# Designing a minibinder against a MOSC domain-containing protein

The target is a MOSC domain-containing protein from Eubacteriales.

Target sequence: MGESRRDCNSQREYKLRAKSLYRQPEKKQPFLSEESLFLIKDKGIEGDVHGDGGKRQVLIFTEAQKKWMEAQDIKGFCFSKLKENILLEGSEVLESGDVLTAGEAELIVTQEKKECYPELCEFSKKNEKCMLAGAHLFASVRKGGKISRGMICTLKKEQ

Starting design: GLEELVKEFEEVFEKFKEEVYDGEQVEIIKKRFDELMEELKKKRASEKEKKKIIRKIRKLIKIMRRLMKY

Predicted complex (target, then binder):
Amino acid sequence: MGESRRDCNSQREYKLRAKSLYRQPEKKQPFLSEESLFLIKDKGIEGDVHGDGGKRQVLIFTEAQKKWMEAQDIKGFCFSKLKENILLEGSEVLESGDVLTAGEAELIVTQEKKECYPELCEFSKKNEKCMLAGAHLFASVRKGGKISRGMICTLKKEQ
Amino acid sequence: GLEELVKEFEEVFEKFKEEVYDGEQVEIIKKRFDELMEELKKKRASEKEKKKIIRKIRKLIKIMRRLMKY
């Protein structure tokens, strides 16, 4: 059984549409569907509850992740709390160090992960694989700017 | 002691309910706590088993505090 080898010197870029944008003005309030988000360097999204420069400034889901989560009969413990600011078309797996460019704005995917609580999660209890386990969903704003719904973004994978 | 642990759980849980709007997480944590309390009440539970259950209750408290922070 052979191991696959990745070419760690190649650069990979993907053109991905920002399908939907959401902002949560305050904790415990509904997410609002937005035509645009204003990204503030080192802070997050203007007018968003997490726009305070913390570890979880922007939550990014891919369409594949969202569809997978919604299709599950088993409800993961974290599912009720996972709502994205940016829904990207496609199925690219975000990894720490990846950079998403939207016009003048830049987001860098961080090492921050959603935390799994095995003793409270049906996936762990049933020994079933969760697509979101260990997923990198959070990014920090490295350059400010405006992102608009439907905008083509460039995802550049870390080398 | 156990009485202090249960009081701590209840205090943190009330705050967690206030901060987690309409959350399935609230229901799951409460159910898990109730299950652990039932296990503690069994006559046949050894002291080792009781200590393990107490640690699990403490972990629930830590989980709630973490969830309220983020």

All structures and binding outcomes here are computed predictions rather than measurements.

## Round 1: K59R and Y70E

With K59R and Y70E, the binder ranks better than the starting design. In helix 3, R59 keeps the lysine's packing and salt bridge with target E119. At the C-terminus, Y70 lay against target R56 and made a backbone hydrogen bond to H50. E70 instead forms salt bridges with R56 and K114 and a backbone hydrogen bond to K27.

An acid suits these basic neighbors and may explain the gain, though neither edit is tested alone. Both carry forward into the running best.

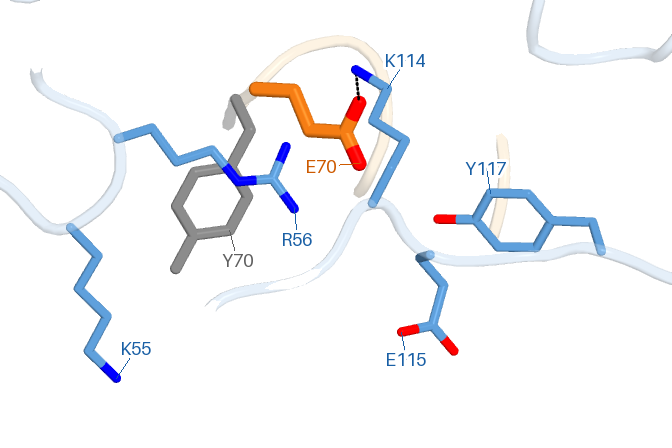
Y70E near target R56 and K114, with the old side chain in gray, the new one in orange and target residues in blue. Only one of the repeated predictions is pictured each time, with dashes for its possible hydrogen bonds; some don't hold up in repeat predictions, and the text doesn't count them.

## Round 2: E47R

E47R, in helix 3, leaves the ranking about where it was. Neither side chain makes lasting contact with the target, which probably explains why reversing the charge matters so little. E47 stays.

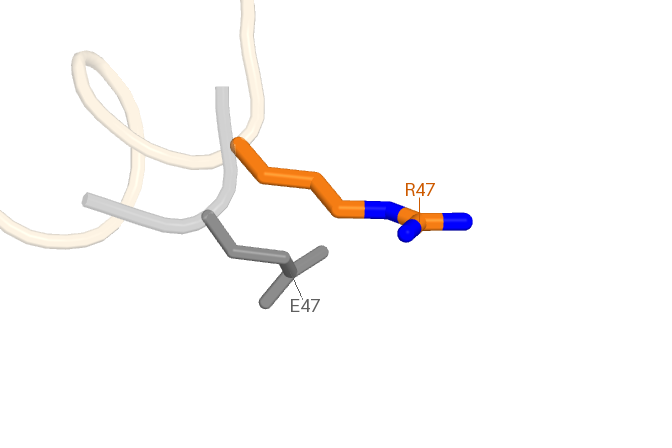
E47R, with no target residue near enough to draw.

## Round 3: I28A

The helix 2 edit I28A scores level with the running best. The isoleucine packs against target F77 and L120, whereas alanine reaches only F77. Binder I29 picks up contact with L120, perhaps compensating for the smaller side chain. I28 is retained.

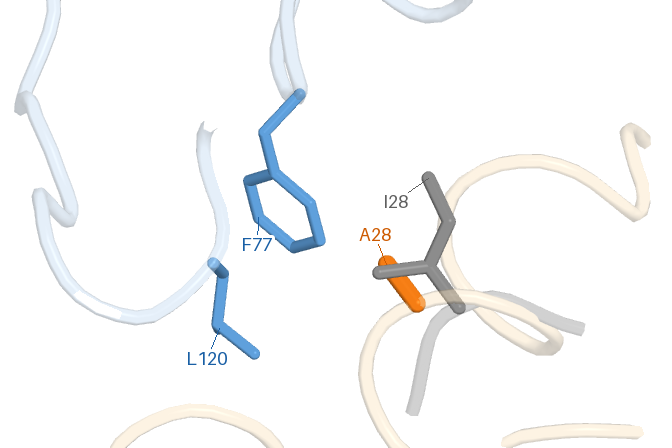
I28A beside target F77 and L120.

## Round 4: Y21F

Y21F brings no clear predicted gain or loss. Either ring, in the loop after helix 1, rests against target K28, so the hydroxyl appears dispensable. Binder D22 gains contact with target K81, without evident benefit. The tyrosine stays.

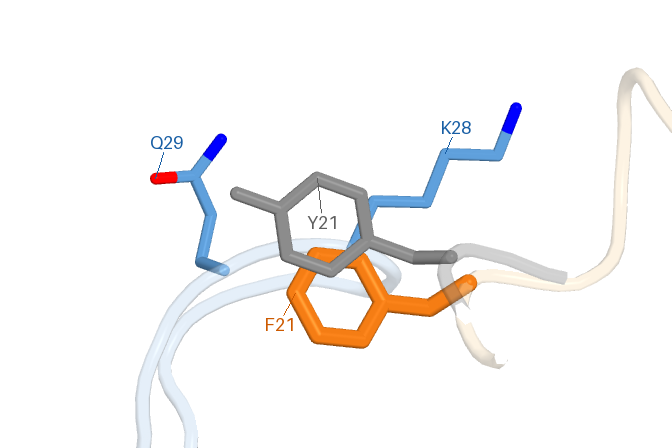
Y21F beside target K28 and Q29.

## Round 5: E18K

With E18K, the design is about as likely to bind as before, by the model. This helix 1 position makes a backbone hydrogen bond to target K28 with either residue, which may explain its indifference to charge. The edit is not kept.

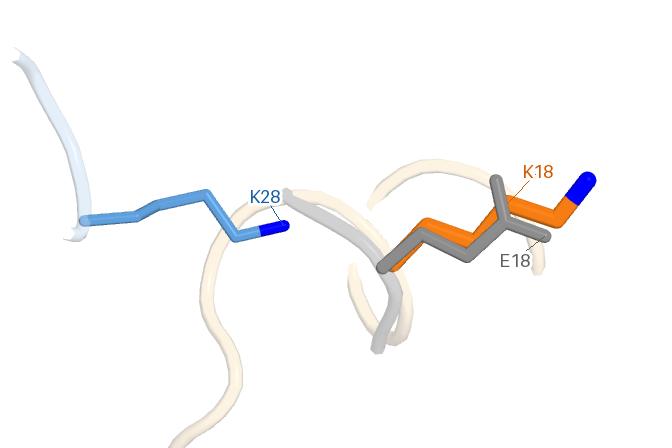
E18K next to target K28.

## Round 6: I28Q and L67F

Together, I28Q and L67F rank far worse than the running best. Q28 still touches target F77 but loses L120, which binder I29 now contacts. In helix 3, F67 keeps the leucine's contacts with target F77 and Y117, adding packing and a backbone hydrogen bond with K81. Binder Q25 gives up packing on K81 and gains a hydrogen bond to target S80.

Alanine at 28 also lost L120 without penalty, so that alone is an unlikely cause. A polar amide may sit poorly on this hydrophobic patch, or the bulky ring may shift the fit. Both edits are dropped.

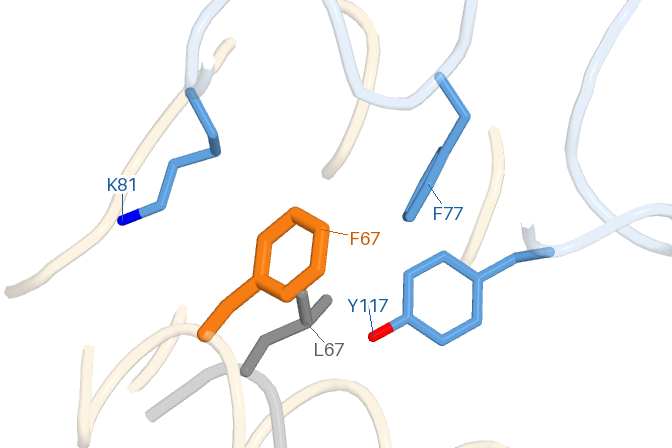
L67F among target F77, K81 and Y117.

## Round 7: R66K

R66K makes little difference to the ranking. In helix 3, the arginine packs against target E115 and Y117 and forms a salt bridge with E115. Lysine preserves only the bridge, suggesting that the extra packing is expendable. R66 remains.

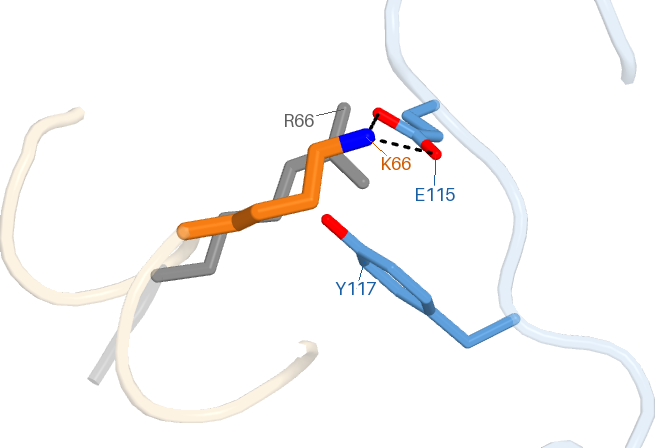
R66K near target E115 and Y117.

## Round 8: R32Y

R32Y scores above the running best. From helix 2, the arginine touches only target L120, while the tyrosine lies against both L120 and E119. A broad aromatic ring plausibly covers this surface better than a flexible, charged chain. As the only edit, it earns the credit and joins R59 and E70 in the running best.

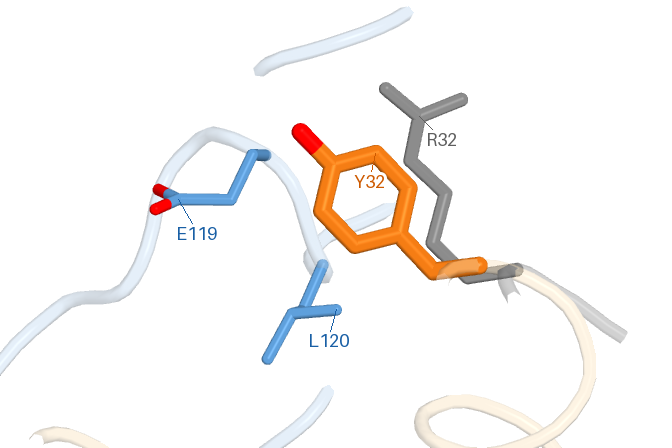
R32Y beside target E119 and L120.

## Round 9: I28E and L67F

Pairing I28E with L67F gives a large predicted loss. E28 keeps target F77, loses L120 and forms a salt bridge with K125, but also approaches the like-charged E122. F67 trades target Y117 for K81 while staying on F77. Binder Q25 and I29 rearrange as in round 6, and binder D22 gains packing on target S80.

Charge repulsion could contribute, as could the phenylalanine common to both rounds, but their effects cannot be separated. Neither edit is kept.

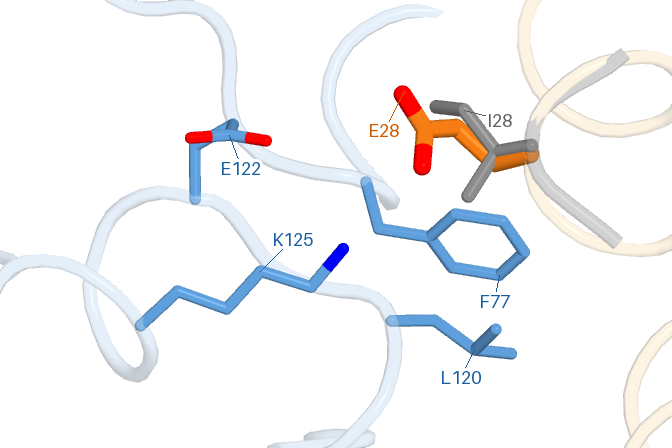
I28E among target F77, L120, E122 and K125.

## Round 10: D22S

D22S ranks alongside the running best. Both residues, in the loop before helix 2, hydrogen-bond to target S80 and pack against K81. A small polar side chain seems sufficient, with or without charge. D22 stays.

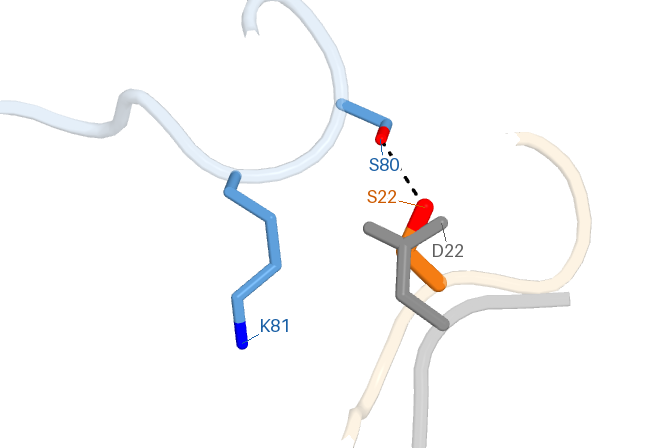
D22S next to target S80 and K81.

## Round 11: Y32F and I63L

A design carrying Y32F and I63L is predicted to bind much more weakly. F32 retains the tyrosine's contacts with target E119 and L120. In helix 3, L63 adds target F77 to the isoleucine's Y117 and L120. However, binder R66 and L67 both lose Y117, and binder K56 replaces R59 in packing against E119.

Leucine's different branching may unsettle the helix 3 face, although the missing hydroxyl at 32 could also matter. Both edits are discarded.

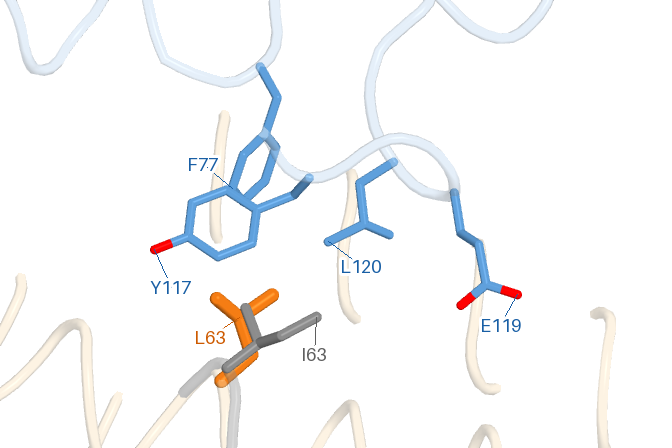
I63L among target F77, Y117, E119 and L120.

## Round 12: E18K

Tried again, now with Y32 in place, E18K has no appreciable effect on the ranking. The backbone hydrogen bond to target K28 persists, again suggesting that the side chain contributes little. E18 is retained.

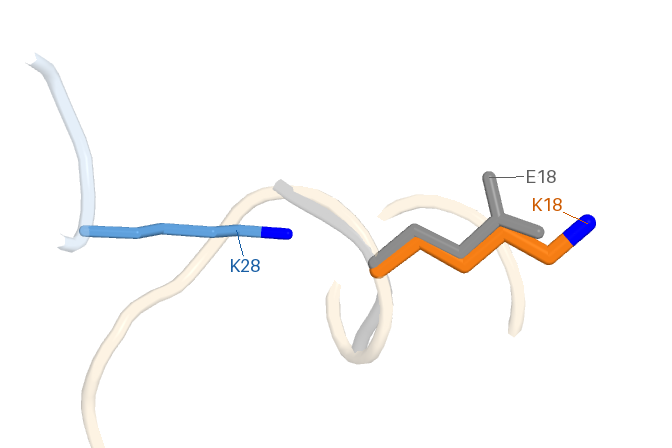
E18K beside target K28.

## Round 13: E27A

E27A scores about the same as the running best. Although it neighbors binder I28 in helix 2, this position has no stable target contact with either residue, so trimming it removes no interaction across the interface. E27 stays.

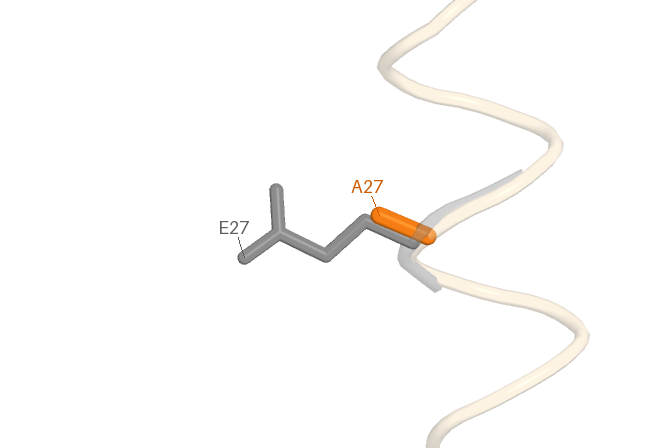
E27A, with no target residue within drawing range.

## Round 14: E47R

On the current running best, E47R is again neutral in the ranking. Position 47 still does not engage the target with either charge, and the edit is set aside.

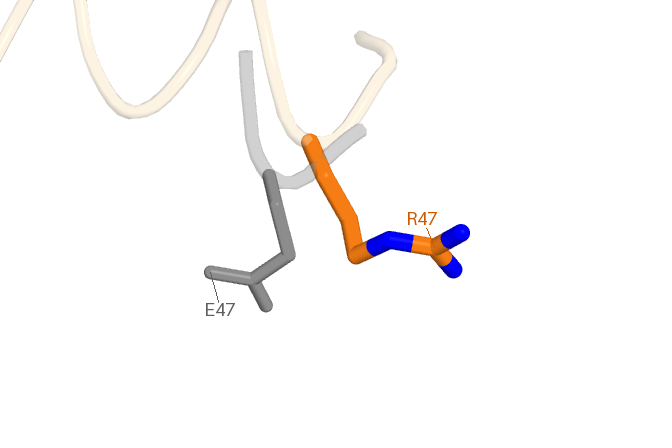
E47R, too far from the target for any of its residues to be drawn.

## Round 15: Y32F and L67P

Y32F combined with L67P makes the design far less likely to bind, by the model. F32 holds on to target E119 and L120, but P67 loses the leucine's contacts with F77 and Y117. Binder E70 also stops packing against target R56.

Proline lacks a backbone NH and tends to break helices, so it may distort the end of helix 3. That is a plausible cause, though Y32F may share the cost. Neither edit carries forward.

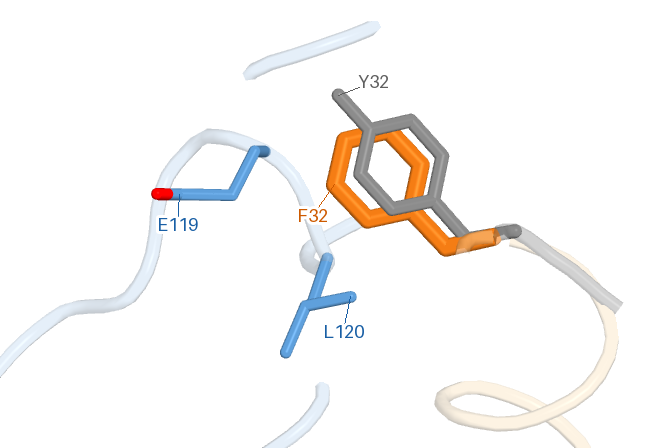
Y32F beside target E119 and L120.

## Round 16: E19R and Y32F

The pair E19R and Y32F scores below the running best. In helix 1, E19 only grazes target K27 and K28, and R19 just brushes K28. F32 keeps target E119 and L120, while binder R66 loses its packing on Y117.

These small contact changes do not clearly explain the loss. Arginine may be unwelcome near the target's lysines, or the tyrosine hydroxyl may help in some less visible way. Both edits are dropped.

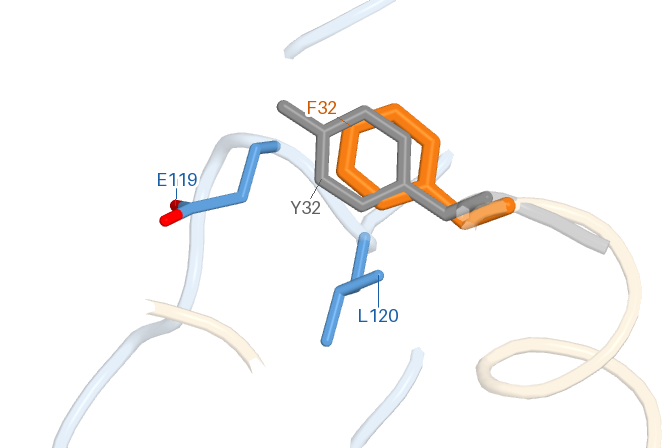
Y32F with target E119 and L120.

## Round 17: Y32E and L67Q

With Y32E and L67Q, the binder ranks far worse. E32 touches target L120 but no longer E119, whose charge it shares. Q67 keeps target F77 and gains a backbone hydrogen bond to K81, but loses Y117. Binder R66 also loses Y117, while binder I63 gains F77.

Both edits put polar groups where a ring or a hydrophobic chain was packed, so either could be responsible. The running best is unchanged.

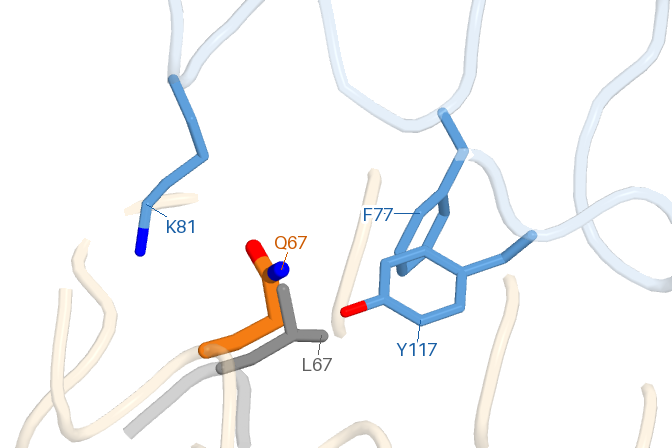
L67Q among target F77, K81 and Y117.

## Round 18: E19D

E19D leaves predicted binding essentially unchanged. The aspartate forms a salt bridge with target K27, where the glutamate only skimmed K27 and K28. A bridge at the edge of the interface may be worth little because water competes for the charges. E19 stays.

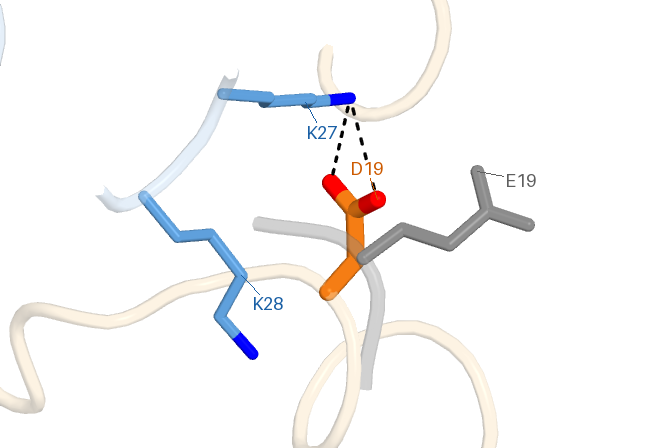
E19D near target K27 and K28.

## Round 19: E19Q

E19Q, which removes the charge, ties roughly with the running best. The glutamine makes only glancing contact with target K28 and none with K27. Together with round 18, this suggests that position 19 does not need an acid. The edit is not kept.

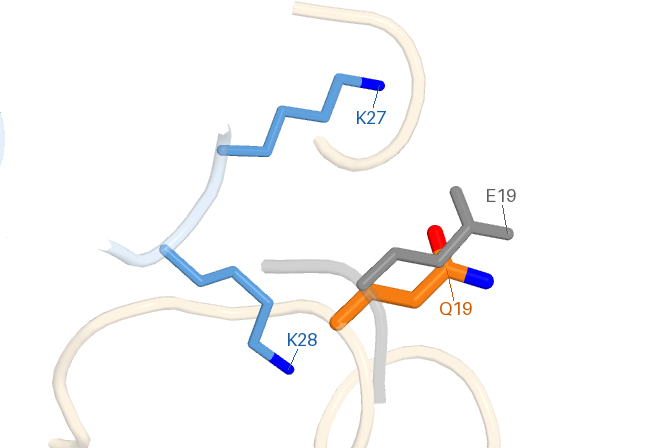
E19Q near target K27 and K28.

## The final design

The best design overall comes from round 8 and carries R32Y, K59R and Y70E. It ranks far better than the start, and its interface is predicted with confidence.

Final sequence: GLEELVKEFEEVFEKFKEEVYDGEQVEIIKKYFDELMEELKKKRASEKEKKKIIRKIRRLIKIMRRLMKE

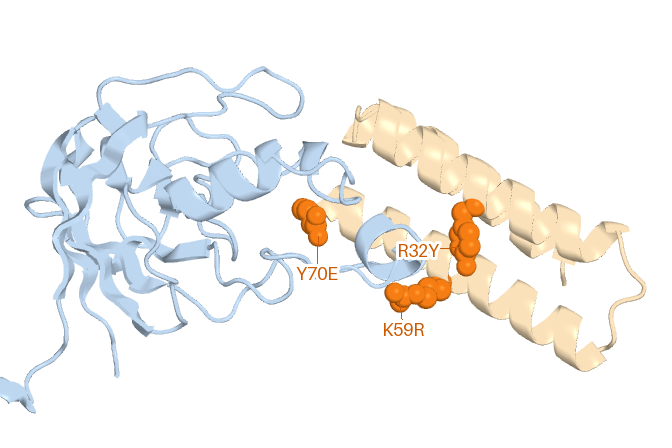
The final complex, with the target in pale blue, the binder in pale orange and side chains that differ from the start as orange spheres.

## What this target wants from a binder

The predictions favor hydrophobic cover over target F77, Y117 and L120, supplied by binder I28, I29, L60, I63 and L67. Tyrosine at binder position 32 extends that cover across target L120 and E119, and is the only edit that improves the ranking by itself.

Around this patch, the favored design matches charges: binder R59 with target E119, R66 with E115, E24 with K75 and E70 with R56. Binder Q25 hydrogen-bonds to the backbone of target F77, D22 bonds to S80, and Y21 rests on K28. Binder E18 and V20 make backbone hydrogen bonds to target K28 and K81, respectively.

The model tolerates lysine at binder positions 18 and 66, aspartate or glutamine at 19, phenylalanine at 21, serine at 22, alanine at 27 and 28, and arginine at 47.

The predictions argue against replacing L67 with phenylalanine, proline or glutamine, putting glutamine or glutamate at 28, swapping I63 for leucine, changing Y32 to phenylalanine or glutamate, or placing arginine at 19. All of these appear only in paired edits, so their individual costs remain uncertain. Overall, the model favors preserving the shape of the hydrophobic core, with tyrosine at its edge and complementary charges around it.